The starting design is a 91-residue helical minibinder that lays its first and fourth helices against a mostly helical patch on the small subunit of 3-isopropylmalate dehydratase from Saccharopolyspora erythraea.

Target: MEPFKTHTGVGVPLRRSNVDTDQIIPAVYLKRVSRTGFEDALFAAWRADDDFILNNPHFRNGSVLVAGPDFGTGSSREHAVWALKDYGFRVVISSRFADIFRGNSGKQGLLAARCEQSDVELLWKVLETEPGTSVTVDLEARTVHAKDLTVPFEIDDYTRWRLLEGLDDIGLTLRQAETIDTFEKTRPSFKPATLPARAG

Starting design: GEEREAAELALIASRYGKFILKLYEGDYEEAFAALKEIESNIPAFEGFEAEAKEIVERNPDDVEEAYNQIDQVQGRKFNKYFEDVRRRRRQ

Computed backbone of the complex, before any changes:
Amino acid sequence: MEPFKTHTGVGVPLRRSNVDTDQIIPAVYLKRVSRTGFEDALFAAWRADDDFILNNPHFRNGSVLVAGPDFGTGSSREHAVWALKDYGFRVVISSRFADIFRGNSGKQGLLAARCEQSDVELLWKVLETEPGTSVTVDLEARTVHAKDLTVPFEIDDYTRWRLLEGLDDIGLTLRQAETIDTFEKTRPSFKPATLPARAG
Amino acid sequence: GEEREAAELALIASRYGKFILKLYEGDYEEAFAALKEIESNIPAFEGFEAEAKEIVERNPDDVEEAYNQIDQVQGRKFNKYFEDVRRRRRQ
Repeated sequence: MEPFKTHTGVGVPLRRSNVDTDQIIPAVYLKRVSRTGFEDALFAAWRADDDFILNNPHFRNGSVLVAGPDFGTGSSREHAVWALKDYGFRVVISSRFADIFRGNSGKQGLLAARCEQSDVELLWKVLETEPGTSVTVDLEARTVHAKDLTVPFEIDDYTRWRLLEGLDDIGLTLRQAETIDTFEKTRPSFKPATLPARAG
Repeated sequence: GEEREAAELALIASRYGKFILKLYEGDYEEAFAALKEIESNIPAFEGFEAEAKEIVERNPDDVEEAYNQIDQVQGRKFNKYFEDVRRRRRQ
């Protein structure tokens, strides 16, 4: 996983609260066996409306989503993260995330940045006034910057550490091999394809 | 200081990585010993081995679910560790 230090990309103002996983990725897409290729699934029901924000050319290629409170509720949290990442998002900004969504996003390299709702509203105004404005999110400083606006965000220390270091589970295994064990080979996937790893 | 924290973070990453590897290999004795090394050196991780054992016992046929639950414990203890680091820096 690539280390996350800073990301700069077009900010997408999504003025919606209580965005659940069925809205992020409709249930029909959960039947897929792949863990990638979900870019067409992201907000698919809403994207059918020509007026939906991601159908606007200024926002279509956005990579920083600025949403209302209570983002990521529901039962399909892993697929929701896959859909966001596959579309091109690296950051979601909200004043409150469902706890499981927040945890899952960090492990997959998607930054869930918690800002006060008043700061979310300031970001919305900047992005709506000048569509296509870039947002810079600095994980080391814990700041969000757009034009003349800079606001802080919160993230738990464990998730921040894993993002800064680029530590998915494979990365942690490699750290063990490099510093303590002489285990020379890391499988392309940490998880076994058919059977648990055997002792030895 | 900064040297102590760097050493602690290196220990956490290295031993937790060993835990993941040994858990998926089915070598539970070595997996839990790796967590014990963390908790023996870093007070914020007190009880980590015992909590991990309980989780594995509750998930005997689903190593991935056991790992996901243990990783939640890891996150809580790591967050406590960094609270302790900030407390040390204020002194």

On binder helix 1, Ala13 rests against target Trp161, Tyr16 and Ile20 against Leu172, Ser14 against Ile180, and Lys18 against Gln176. On helix 4, Phe78 lies across target Asp157, Tyr158 and Trp161. Polar links surround it: binder Tyr67 hydrogen-bonds to target Asp169, binder Asp71 forms salt bridges with Lys107 and Arg162, and binder Arg86 pairs with Asp157.

All structures and binding changes here are computed predictions, not measurements.

## Variant 1: Asn79 to Asp

Binder Asn79 hydrogen-bonds to the backbone of target Asp157 and Tyr158. With Asp here, predicted binding is probably weaker, and the start remains the running best. The hydrogen bonds survive in a shifted pose, but the new negative charge lies near target Asp156 and Asp157, which may repel it.

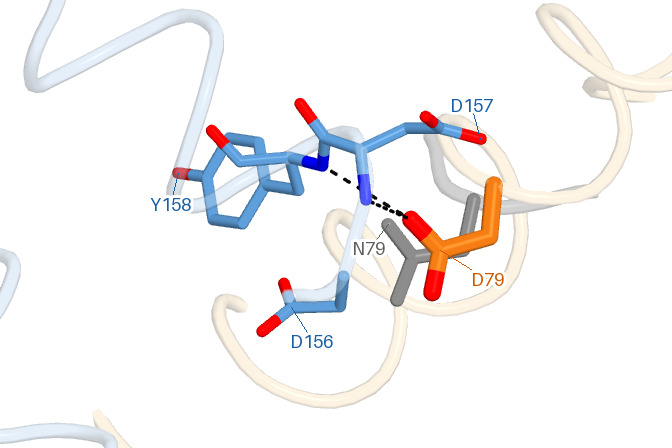
Asn79 to Asp, with the old side chain in gray, the new in orange, and target Asp156, Asp157 and Tyr158 in blue. Throughout, dashed lines are the polar contacts of just the one model drawn; only those that persist from model to model count as bonds in the text.

## Variant 2: Tyr16 to Phe, Gln74 to Asn, Asn79 to Asp

The same substitution returns with two others, at binder Tyr16, which touches target Leu172, and Gln74, which touches target Tyr158. Predicted affinity is about unchanged, and none is kept. Phe16 only grazes the target, while Asn74 adds a hydrogen bond to Tyr158 that might offset costs elsewhere.

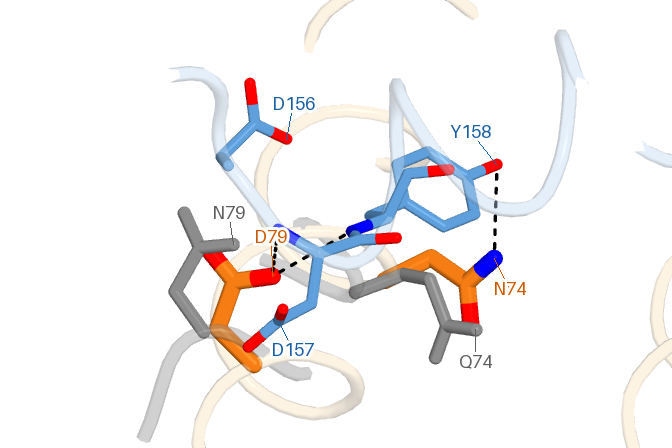
Asn79 to Asp and Gln74 to Asn, with target Asp156, Asp157 and Tyr158.

## Variant 3: Tyr16 to Phe

Alone, this substitution removes a hydroxyl from the binder ring beside target Leu172. It is expected to hurt, though with some doubt, and is set aside. Phe16 still meets Leu172, but the binder shifts and its Asp71 loses packing against target Lys107 and Tyr158, a possible source of the cost.

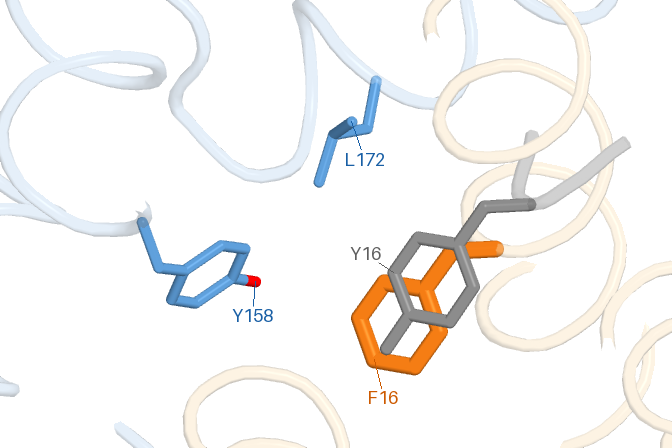
Tyr16 to Phe, with target Tyr158 and Leu172.

## Variant 4: Ala13 to Ile

Binder Ala13 sets its methyl group against target Trp161. The modelled interface deteriorates with Ile, so Ala stays. Ile13 also reaches target Arg175, but the pose moves and binder Asp71 and Phe78 each lose some packing. The branched side chain may be too bulky to let both helices settle.

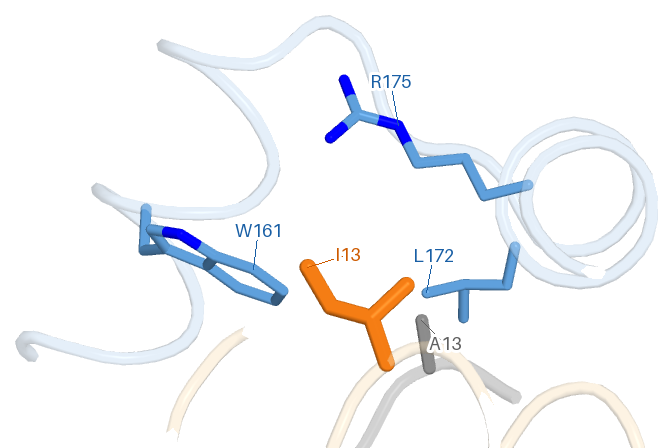
Ala13 to Ile, with target Trp161, Leu172 and Arg175.

## Variant 5: Gln74 to Tyr

Binder Gln74 lies against target Tyr158. Tyr brings a large predicted loss, and the start remains the running best. The binder can no longer be placed reliably, so its contacts are unknown. Perhaps a rigid ring cannot fit where the flexible amide side chain does.

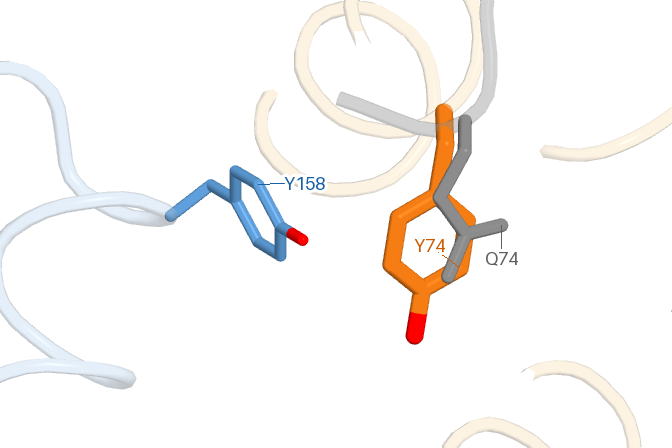
Gln74 to Tyr, with target Tyr158.

## Variant 6: Tyr16 to Phe, Asn79 to Asp, Phe82 to Met

Binder Tyr16 contacts target Leu172, Asn79 bonds to the target backbone, and Phe82 leans on target Asp157. Predicted affinity increases, and all three substitutions enter the running best.

Each new residue keeps its predecessor's partners, with Asp79 again near the target's acids, so the contacts do not explain the gain. Flexible Met may help the other two settle, since each probably hurts alone, but no variant isolates it.

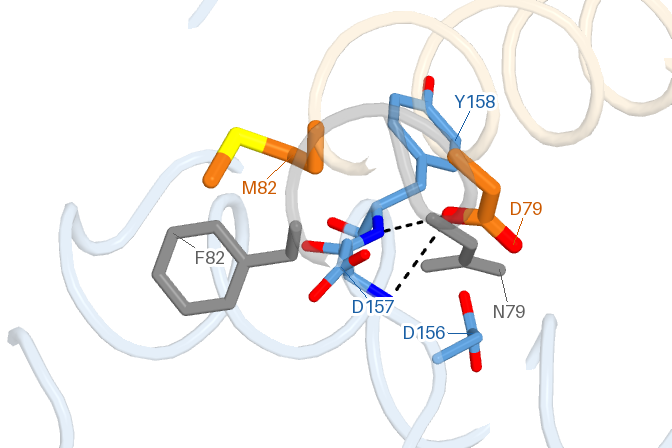
Asn79 to Asp and Phe82 to Met, with target Asp156, Asp157 and Tyr158.

## Variant 7: Ala10 to Leu

Binder Ala10 just brushes target Thr179. Predicted binding is weaker with Leu, which is dropped. Leu10 does pack against Thr179, but binder Phe16 leaves target Leu172 and binder Asp71 loses its salt bridge to Lys107. The added local packing seems to come at the expense of the wider fit.

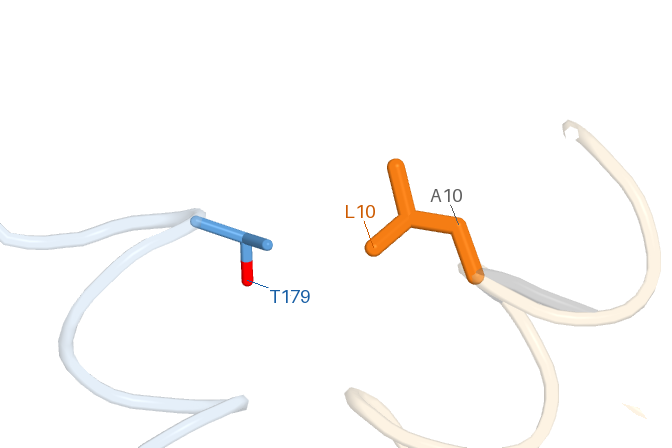
Ala10 to Leu beside target Thr179, with the old binder overlaid on the new pose.

## Variant 8: Ser14 to Asp, Asn41 to Gln, Met82 to Gly

In the running best, Ser14 touches target Thr179, Asn41 on helix 2 skims target Thr194, and Met82 meets target Asp157. The modelled interface is about as good after the substitutions, and variant 6 stands. Asp14 makes a backbone hydrogen bond with target Gln176, Gln41 has no lasting partner, and Gly82 scarcely reaches Asp157. Either the Met side chain matters little or the other changes compensate.

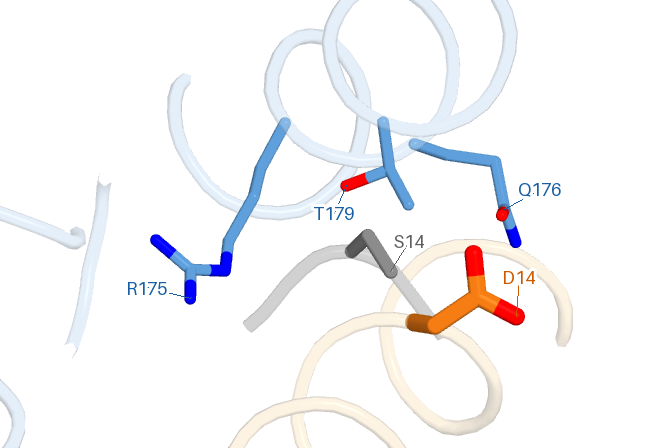
Ser14 to Asp, with target Arg175, Gln176 and Thr179.

## Variant 9: Lys18 to Tyr

Binder Lys18 lies along target Gln176. Tyr gives a predicted gain and joins the running best. Its ring rests on target Ile180, a nonpolar partner that plausibly suits it. The gain comes even though binder Phe16 and Ile20 both lose their packing against target Leu172.

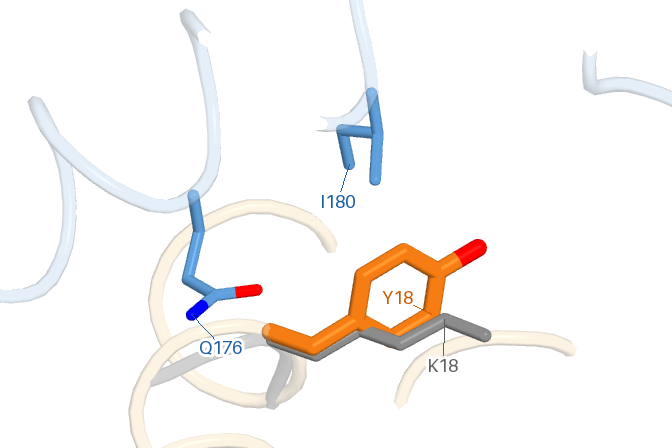
Lys18 to Tyr near target Gln176 and Ile180, with the old binder overlaid on the new pose.

## Variant 10: Gln74 to Asn

This shortens the binder side chain touching target Tyr158 by one carbon. Predicted binding holds roughly steady, and Gln is retained. Asn74 keeps the contact and adds a hydrogen bond, which may gain little because it replaces bonds to water.

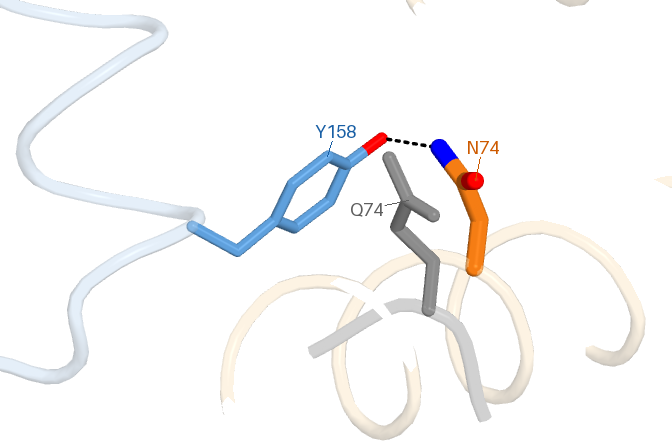
Gln74 to Asn, with target Tyr158.

## Variant 11: Leu23 to Phe

Leu23, on binder helix 1, has no consistent contact with the target. Phe is expected neither to help nor to hurt, and is not kept. Contacts rearrange elsewhere, but the ring finds no steady partner either, which likely explains the indifference.

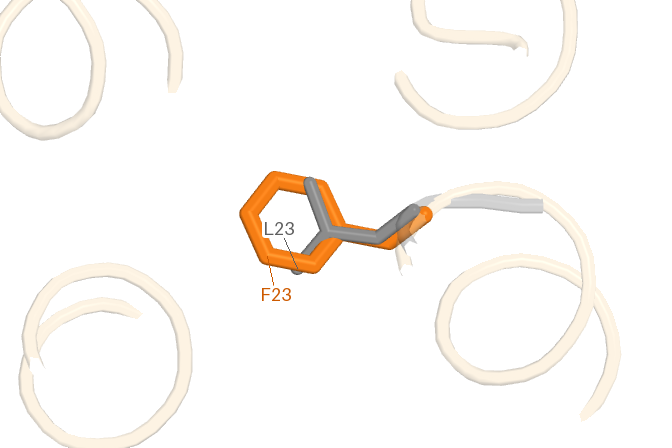
Leu23 to Phe, with the old binder overlaid on the new pose and no target residue near enough to draw.

## Variant 12: Tyr18 to Gln

Binder Tyr18 currently sits against target Ile180. With Gln the modelled interface improves, making this the running best. Gln18 only grazes target Gln176, but the pose shifts so that binder Ala13, Ser14 and Phe16 gain contacts with target Arg175, Thr179 and Leu172, respectively. Since both Tyr and Gln improve on Lys, removing the positive charge or reseating helix 1 may matter more than any direct contact.

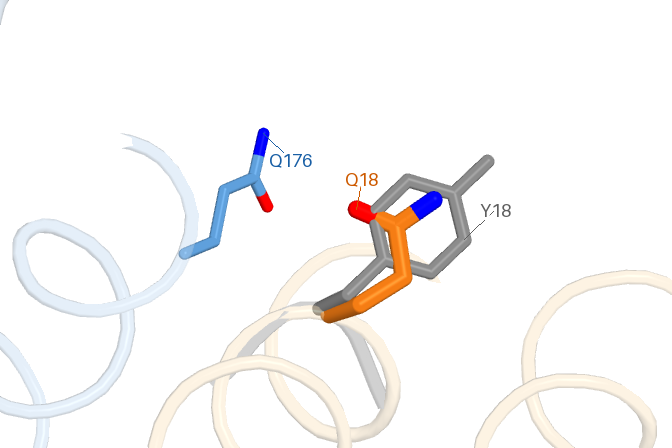
Tyr18 to Gln near target Gln176, with the old binder overlaid on the new pose.

## Variant 13: Leu9 to Met, Ser14 to Val, Gly75 to Glu

Binder Leu9 contacts target Trp161, Ser14 meets target Gln176 and Thr179, and Gly75 lightly touches target Tyr158. Predicted affinity decreases sharply, and all three substitutions are discarded. No reliable binding arrangement emerges. Glu75 might crowd Tyr158, or branched Val14 might unseat helix 1, but the effects cannot be separated.

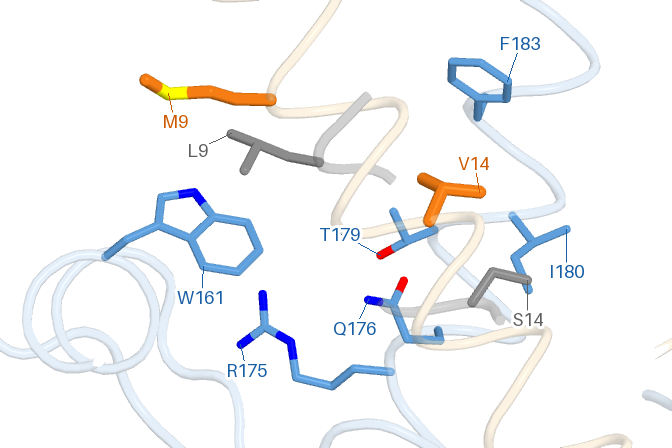
Ser14 to Val and Leu9 to Met, with target Trp161, Arg175, Gln176, Thr179, Ile180 and Phe183.

## Variant 14: Asp79 to Asn

Binder Asp79 bonds to the backbone of target Asp157 and Tyr158, close to negative charges. Restoring Asn leaves predicted affinity about level, so Asp stays. The hydrogen bonds persist and the like-charge pairing disappears, but helix 1 trades its newly gained contacts for others. These effects may cancel.

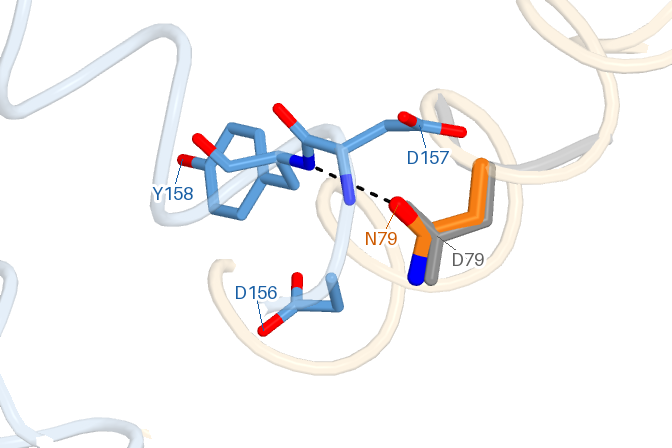
Asp79 to Asn near target Asp156, Asp157 and Tyr158, with the old binder overlaid on the new pose.

## The resulting design and what the target favors

Variant 12 is the overall best, with predicted binding far stronger than at the start and a confidently modelled interface. It carries Tyr16 to Phe, Lys18 to Gln, Asn79 to Asp and Phe82 to Met.

Final design: GEEREAAELALIASRFGQFILKLYEGDYEEAFAALKEIESNIPAFEGFEAEAKEIVERNPDDVEEAYNQIDQVQGRKFDKYMEDVRRRRRQ

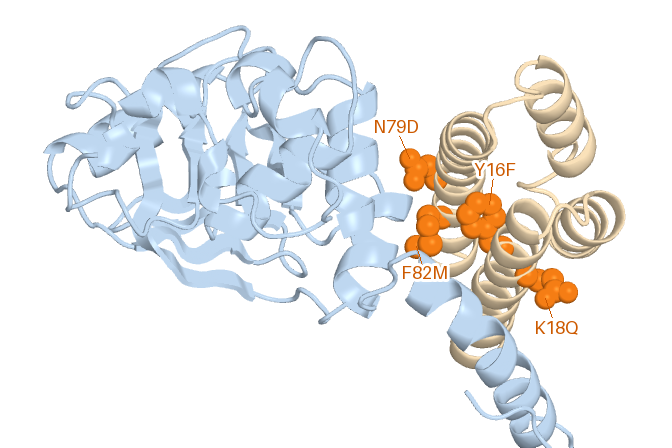
The final complex, with the target in pale blue, the binder in pale orange, and side chains that differ from the start as orange spheres.

The predictions favor a nonpolar center, with binder Leu9, Ala13 and Phe78 around target Trp161, and binder Phe16 and Ile20 at target Leu172. Around it, binder Tyr67 hydrogen-bonds to target Asp169, an acid at binder position 71 pairs with Lys107 and Arg162, and a base at 86 pairs with Asp157. Positions 20, 67, 71, 78 and 86 are never varied, so their importance is inferred from contacts alone.

Among the binder positions tested, the predictions favor small residues at 10 and 13, Gln over Tyr over Lys at 18, and an amide at 74. In the final design, either Asp or Asn at 79 can bond to the target backbone, while Phe16 and Met82 are supported only as part of a combination. The changes to avoid are added bulk at 10 or 13, Tyr at 74, and Met9, Val14 and Glu75 together. On this surface, an extra contact appears to matter less than keeping both helices well seated.